Tuning a minibinder against a Streptomyces primase/polymerase domain

The target was the N-terminal domain of a bifunctional DNA primase/polymerase from Streptomyces: MALAQWTNAMEWLAAAATDPRSCKNDWQRGTTGVHLLAAGRFWDVLIVPACLGLHAADILADLPRLEPGPALLDSRRQHIGFFLPPAPSSVWAGHDIRYLTRGGWIATPAPHCRWGDLRWICPPDGSGTLNTPEALELALHQAMHELARTHGIPHHHHAPHHGTVNGAVHGAQAPPPPTAAPHV

The starting design was a 72-residue minibinder: MEIKEYGNIVVIIDKDEKKIITVLPKPGKKVTEKEIQKVFLKVYKKYPDFPVFAIDKEDQELYLKLLEKEEK

Predicted complex (target, then binder):
Amino acid sequence: MALAQWTNAMEWLAAAATDPRSCKNDWQRGTTGVHLLAAGRFWDVLIVPACLGLHAADILADLPRLEPGPALLDSRRQHIGFFLPPAPSSVWAGHDIRYLTRGGWIATPAPHCRWGDLRWICPPDGSGTLNTPEALELALHQAMHELARTHGIPHHHHAPHHGTVNGAVHGAQAPPPPTAAPHV
Amino acid sequence: MEIKEYGNIVVIIDKDEKKIITVLPKPGKKVTEKEIQKVFLKVYKKYPDFPVFAIDKEDQELYLKLLEKEEK
Repeated sequence: MALAQWTNAMEWLAAAATDPRSCKNDWQRGTTGVHLLAAGRFWDVLIVPACLGLHAADILADLPRLEPGPALLDSRRQHIGFFLPPAPSSVWAGHDIRYLTRGGWIATPAPHCRWGDLRWICPPDGSGTLNTPEALELALHQAMHELARTHGIPHHHHAPHHGTVNGAVHGAQAPPPPTAAPHV
Repeated sequence: MEIKEYGNIVVIIDKDEKKIITVLPKPGKKVTEKEIQKVFLKVYKKYPDFPVFAIDKEDQELYLKLLEKEEK
């Protein structure tokens, strides 16, 4: 990734810090230091178990007409956070998941951090590309199904599901990514 | 469960699971998000083997209620 692209990704991500300039300057000096970033303003985060999330990330990467959004791995706790558009009515249900919106915070390294215990599987691109909730839900469903065949995840654990209280309407109403998204 | 105090801010640590559970204001106190960030960074550096991934509002609310009960 070009140096200018890393600068744009740092600025985009640091905008969610409580002191964006300080965070951006820290990362621009070449540090990978962790900062606590606020969800709910520019993105929300769906946190899933890493086994499920790594398979889902592979599925998303293979989709030819969608650009995957940011995915952050915490390998010590075995969770992945998928960055999503903020959605006031969003409801995510599933086993061992957390959904971060306003009032939530995520410990986030510099976007160029691709190694160590806390690292980007898919780093932010500086253009504001985010995961599509509908595509992420389908990928998580596919990943859960594949893992259930291999007995990696019990069949009674349902794949993470996105919706409202009635389940179907919100997915069609999810806000677009903050930047112009790639389309089919 | 271990409780660390930094002025008007409390950090909840689970030494058995080796993690930082949450960071929150003391009951009845108001703190800025910048103050919370400063305390988090101090604790994160002090406990490098205690990973933390996310702090959510539900955990903050849970532990605030627990702290309020202990102030009786």

The site combined an oily patch with a polar rim. In the starting model, the binder's first helix lay across target Thr18, Val34, Leu36 and Trp105. The following loop paired its backbone with target Trp105 and Ala107 and reached into a hollow lined by Ile47, Leu72, Ile106 and Leu118. At the edges, target Arg76 and Arg77 offered hydrogen bonds, and target Arg98 formed salt bridges with binder Asp56 and Asp59.

Every structure and outcome here came from comparing computed models, and none was measured. Each round mutated the template, meaning the best design up to that point.

1. The first round changed valine 52 to isoleucine and leucine 64 to lysine. Binder Val52, in the loop, only grazed target Asp74 and Ala107, while Leu64, in the binder's second helix, had no consistent contact. The prediction was a probable wash, and neither mutation was kept. Ile52 brushed target Arg77 and Ala107, Lys64 found no partner, and binder Glu17 and Lys18 lost their backbone hydrogen bonds to Arg77. Both mutated side chains were probably too peripheral to matter much.

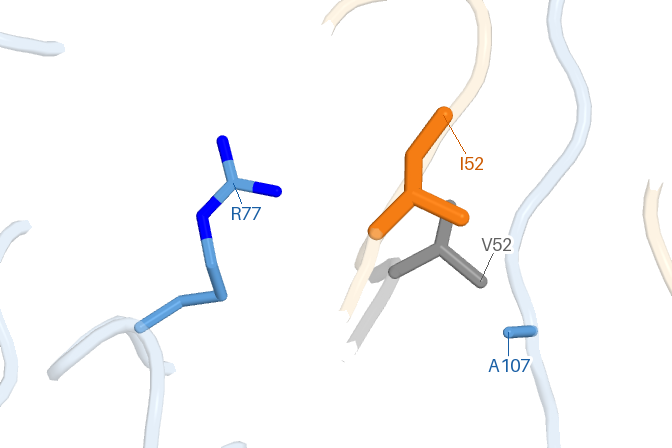
Valine 52 to isoleucine, with the old side chain in gray, the new one in orange, and target Arg77 and Ala107 in blue. The close-ups each come from a single predicted structure, whose polar contacts are dashed; the text counts only contacts that most of the models share.

2. Next came tyrosine 44 to leucine, replacing a ring on the first helix that rested against target Val34. With this mutation, binding was predicted to drop sharply, so the template stood. The binder could no longer be placed reliably on the target, suggesting that an oily side chain alone was not enough here.

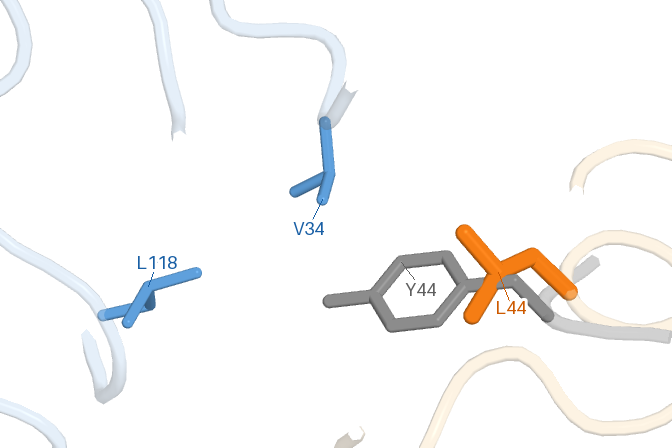
Tyrosine 44 to leucine, beside target Val34 and Leu118.

3. Alanine 54 to isoleucine enlarged a loop residue that touched target Leu100. It was a large loss for predicted binding and was discarded. No trustworthy complex emerged, but crowding was a plausible cause: the binder residues on either side were bonded to the target's backbone, leaving little freedom to make room.

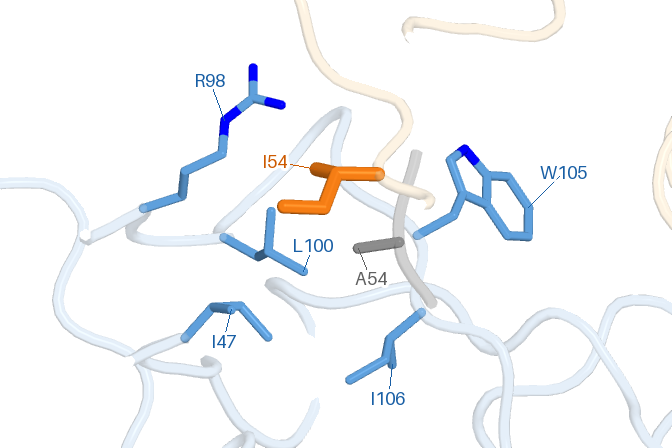
Alanine 54 to isoleucine, among target Ile47, Leu100, Trp105 and Ile106.

4. Tyrosine 44 to phenylalanine kept the ring that lay against target Val34 and removed only its hydroxyl. Relative to the template, computed binding deteriorated badly, and tyrosine stayed. The binder's position again became uncertain. This pointed to a role for the hydroxyl, although the template showed no hydrogen bond from it to the target that would explain the result.

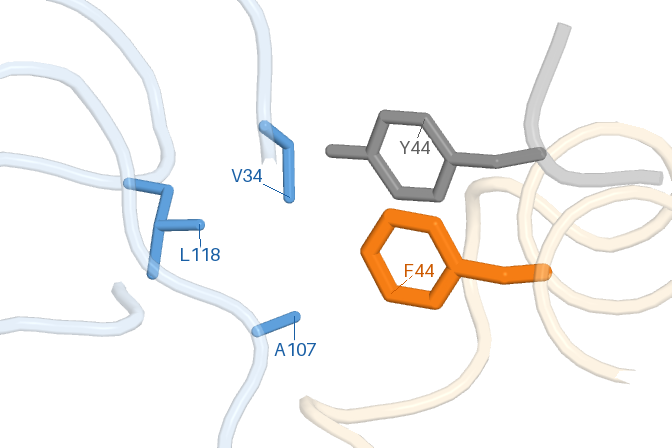
Tyrosine 44 to phenylalanine, near target Val34, Ala107 and Leu118.

5. This round paired leucine 41 to arginine with proline 51 to threonine. Leu41, on the first helix, had skimmed target Val34, and Pro51, in the loop, had leaned on target Arg76 and Arg77. The prediction was an improvement, and the double mutant became the template. Arg41 formed a hydrogen bond with target Ser22 and a salt bridge with Asp26, despite the nearby positive charge of target Arg29. Thr51 stayed against Arg76 and bonded to Arg77 through both backbone and side chain. Elsewhere, binder Glu33 and Gln37 gained hydrogen bonds, while Lys34 lost its salt bridge to target Asp19. A better match to the polar rim probably helped, but neither mutation could be credited alone.

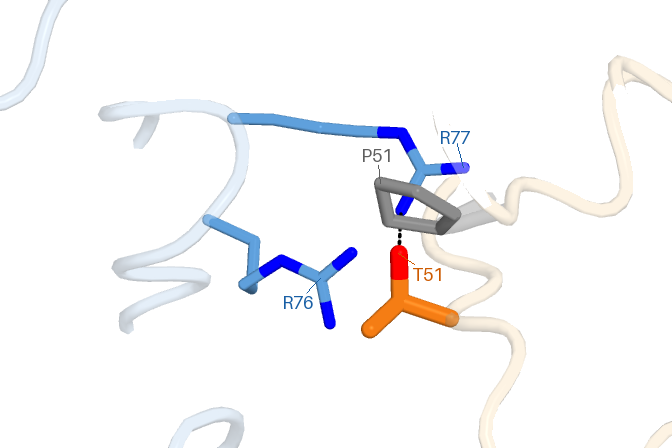
Proline 51 to threonine, beside target Arg76 and Arg77.

6. Phenylalanine 40 to tyrosine added a hydroxyl to a ring on the first helix that sat against target Val34 and Leu36. Binding was expected to fall steeply, and the mutation was dropped. There was no dependable bound arrangement to inspect. The longer, more polar side chain may have been a poor match for those oily neighbors.

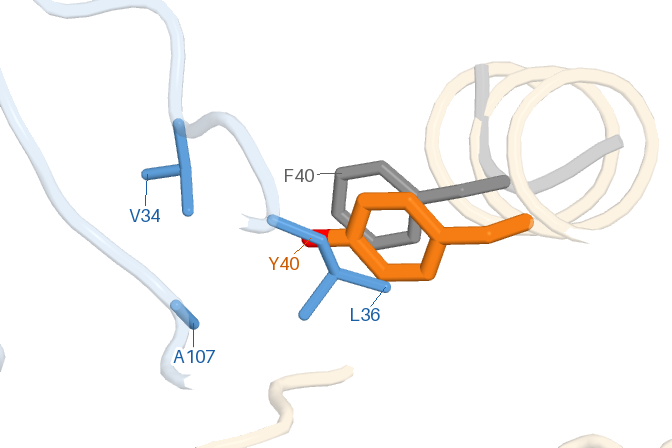
Phenylalanine 40 to tyrosine, with target Val34, Leu36 and Ala107.

7. Threonine 51 to glutamine lengthened the loop residue that touched target Arg76 and hydrogen-bonded to Arg77. This was a heavy loss for modelled binding, so threonine remained. Gln51 still touched Arg76 but no longer bonded to Arg77, and binder Glu17 and Lys19 lost their contacts with these arginines. Threonine likely fitted because it held its polar group close to the backbone.

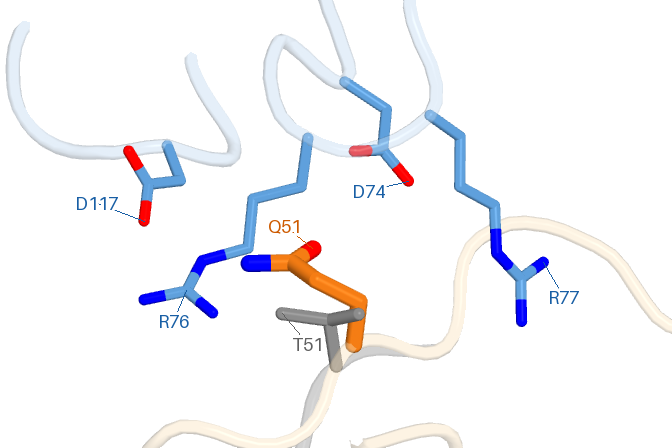
Threonine 51 to glutamine, near target Asp74, Arg76, Arg77 and Asp117.

8. Isoleucine 55 to leucine moved a branch point in the loop. Ile55 had nestled against target Leu36 and Trp105 and shared a backbone hydrogen bond with the latter. Compared with the template, predicted binding worsened greatly, and the mutation was set aside. Leu55 only brushed target Gly103 and Gly104, and the whole binder shifted. Since the two side chains are the same size, shape was the likely cause.

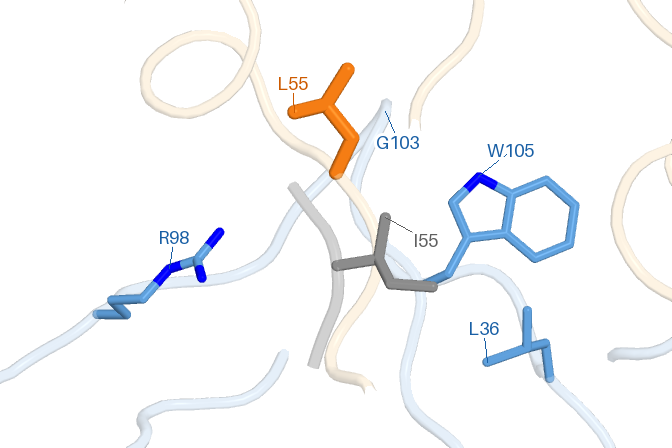
Isoleucine 55 to leucine, with target Leu36, Gly103 and Trp105.

9. Glutamine 37 to asparagine shortened a side chain on the first helix that touched target His35 and Leu36, hydrogen-bonding to His35 and to the Leu36 backbone. The forecast was a large improvement, and Asn37 entered the template. It preserved those interactions, while binder Glu33 gained contacts with target Ala17 and His35, and binder Ile36 met Leu36. Binder Ile55 and Asp56 lost some packing. The shorter amide may have drawn the helix closer while making the same bonds.

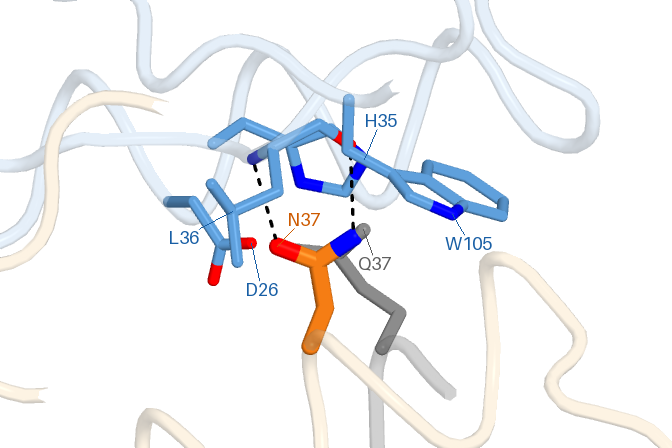
Glutamine 37 to asparagine, beside target His35, Leu36 and Trp105.

10. Alanine 54 to isoleucine was applied to the updated template, where the alanine still touched target Leu100. Binding was predicted to go down substantially, and alanine was retained. Ile54 reached target Ile47, Arg98, Leu100 and Ile106, but binder Glu17, Lys18 and Lys19 lost their hold on target Arg76 and Arg77. The added bulk seemed to buy local contact by prying another part of the binder away.

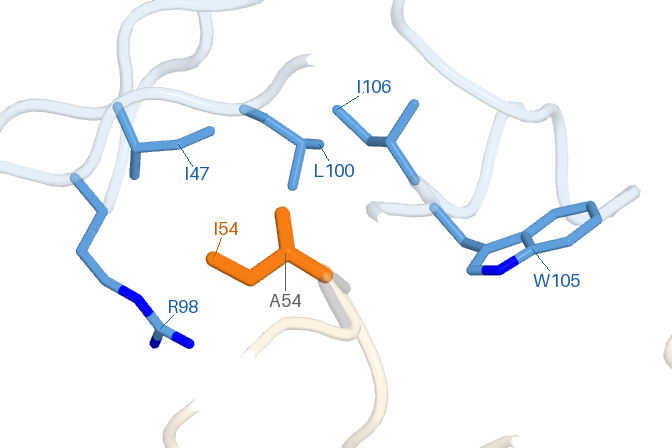
Alanine 54 to isoleucine, with target Ile47, Arg98, Leu100 and Ile106.

11. Phenylalanine 53 to aspartate replaced a ring in the loop that was surrounded by target Ile47, Leu72, Asp74, Arg77, His79, Ile106 and Leu118. Its backbone was bonded to target Ala107. The mutation was a major loss for predicted binding and was rejected. No convincing complex formed. Aspartate probably left the hollow underfilled while placing a negative charge among oily residues and near Asp74.

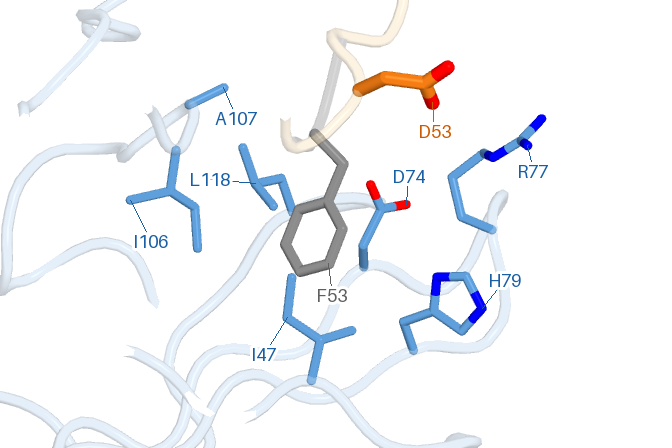
Phenylalanine 53 to aspartate, among target Ile47, Asp74, His79, Ile106 and Leu118.

12. Arginine 41 to lysine altered the residue that formed a salt bridge with target Asp26 and lay against Arg29. Computed binding stayed about level with the template, which kept its arginine. Lys41 preserved the salt bridge and no longer sat against Arg29, while binder Glu58 lost a salt bridge to target Arg98. Positive charge appeared to matter more here than which side chain carried it.

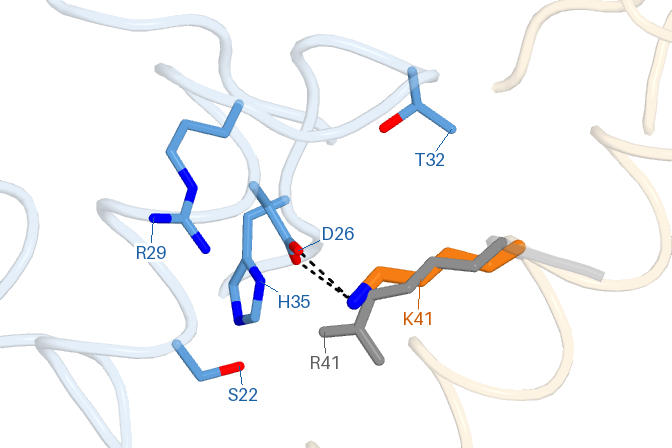
Arginine 41 to lysine, near target Ser22, Asp26 and Arg29.

13. Lysine 57 to glutamine neutralized a residue on the second helix that hydrogen-bonded to the backbone of target Arg102 and touched Gly103. The prediction was an impairment, and lysine stayed. Gln57 made no lasting contact, and the binder's packing around target Leu36 rearranged. Lysine's reach and charged tip were probably better suited to that stretch of target backbone.

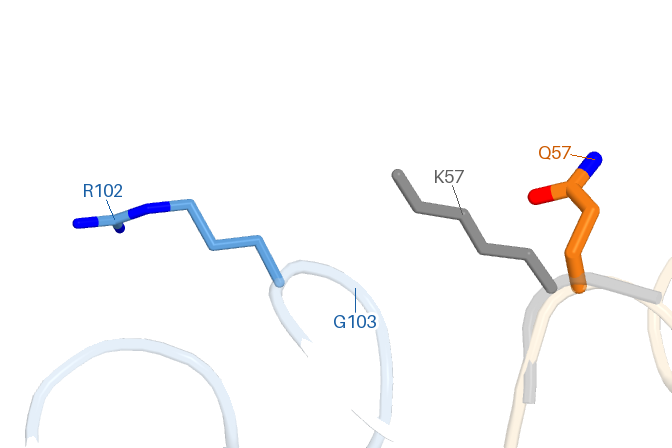
Lysine 57 to glutamine, beside target Arg102 and Gly103.

14. Asparagine 37 to glycine removed the side chain that bonded to target His35 and the Leu36 backbone. Without it, binding was expected to go down, so the template was unchanged. Gly37 merely grazed target Thr18, and binder Glu33 lost its contacts with target Ala17 and Thr18. A restored salt bridge from binder Lys34 to target Asp19 did not compensate. Besides giving up hydrogen bonds, glycine may have loosened the helix.

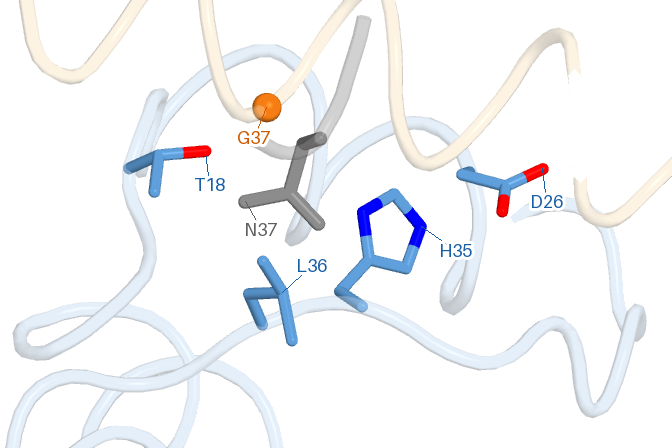
Asparagine 37 to glycine, with target Thr18, His35 and Leu36.

15. Glutamate 17 to leucine changed a residue in an earlier binder loop, whose backbone hydrogen-bonded to target Arg76. Against the template, modelled binding deteriorated severely, and glutamate was kept. Leu17 had no stable contact, and binder Ile36, Val52 and Lys57 lost packing elsewhere. The contacts did not fully explain so large an effect, since leucine has the same backbone. Glutamate's charge may have suited the neighboring target arginines.

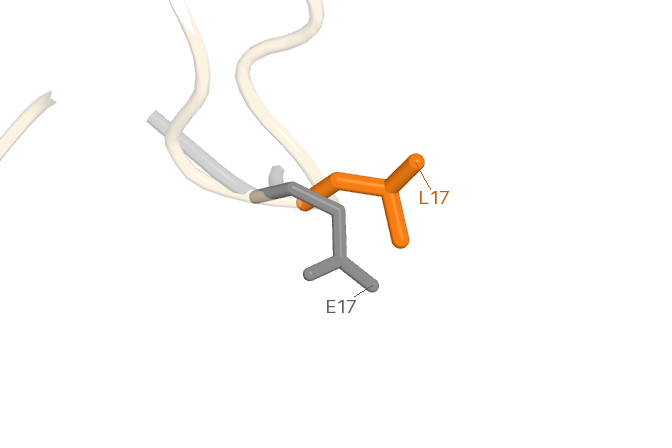
Glutamate 17 to leucine, with no target residue near enough to be drawn.

16. Phenylalanine 40 to tyrosine returned, now in a template where the ring rested on target Val34 alone. The prediction was a severe impairment, and the mutation was left behind. Tyr40 touched both Val34 and Leu36 on the target, but binder Glu17, Lys18 and Lys19 let go of target Arg76 and Arg77. Accommodating the hydroxyl may have nudged the binder away from that edge.

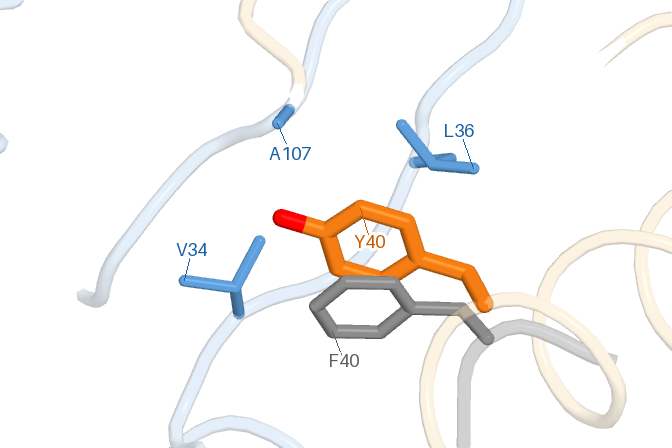
Phenylalanine 40 to tyrosine, beside target Val34, Leu36 and Ala107.

17. Phenylalanine 40 to leucine swapped the same ring on target Val34 for a smaller oily side chain. With this mutation, binding was predicted to go up, and it joined the template. Leu40 settled against target Leu36, binder Tyr44 regained target Val34, and binder Ile55 regained Leu36. Less bulk probably let the neighbors seat more snugly, consistent with the losses predicted for the larger tyrosine.

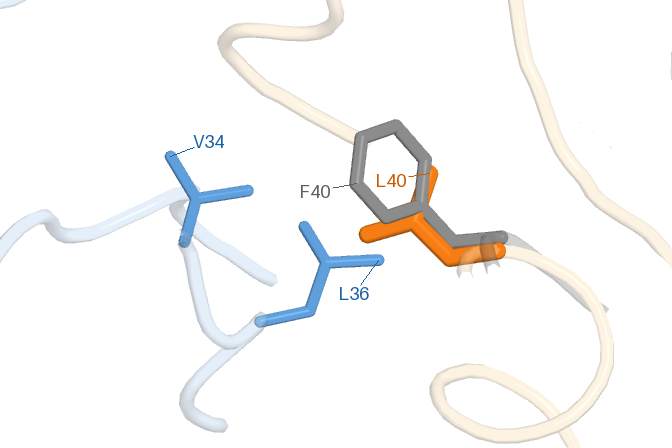
Phenylalanine 40 to leucine, beside target Val34 and Leu36.

18. Alanine 54 to isoleucine was tried on this new template, where the alanine lightly brushed target Ile47, Leu100, Trp105 and Ile106. It was a large loss for computed binding and was not kept. The binder had no reliable placement. Similar results on three templates suggested that the space around this residue was too tight for isoleucine.

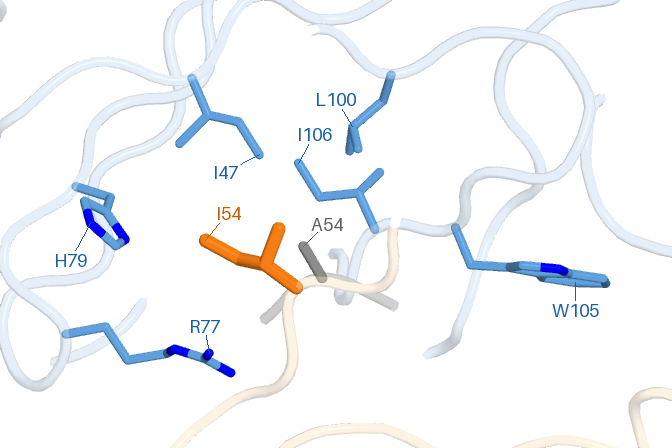
Alanine 54 to isoleucine, surrounded by target Ile47, Leu100, Trp105 and Ile106.

The best design was the template from round 17, carrying glutamine 37 to asparagine, phenylalanine 40 to leucine, leucine 41 to arginine and proline 51 to threonine. It was predicted to bind far better than the starting design, with a confidently modelled interface.

Its sequence was: MEIKEYGNIVVIIDKDEKKIITVLPKPGKKVTEKEINKVLRKVYKKYPDFTVFAIDKEDQELYLKLLEKEEK

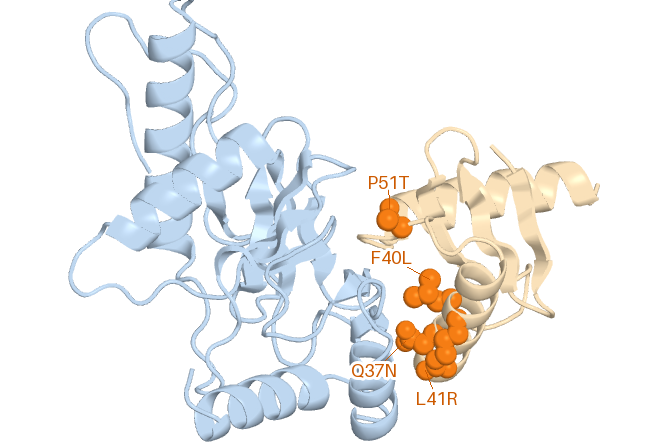
The whole final complex, with the target in pale blue, the binder in pale orange and the side chains that differ from the start as orange spheres.

Against this target, the predictions favored a closely fitted loop. That meant a large oily ring at binder position 53 for the hollow, a small alanine at 54, and isoleucine at 55 against target Leu36 and Trp105, with the loop's backbone bonded to target Trp105 and Ala107. At binder position 51, the short, polar threonine suited target Arg76 and Arg77 better than glutamine did.

Along the binder's first helix, they favored a short amide at 37 for target His35 and the Leu36 backbone, a modest oily side chain at 40, a positive charge at 41 facing target Asp26, and tyrosine at 44. At the rim, they favored keeping binder Glu17 near target Arg76 and binder Lys57 beside the backbone of target Arg102. Binder Glu33 bonded to target Thr18 and His35, and binder Asp56 and Asp59 paired with target Arg98, though these positions were never varied.

The predictions argued against extra bulk at binder position 54, tyrosine at 40, aspartate at 53 and glycine at 37. They also cautioned against swaps that merely look conservative, such as leucine at 55 or phenylalanine at 44. Larger side chains that touched more of the target locally still fared worse in the models when the binder lost part of its hold on target Arg76 and Arg77.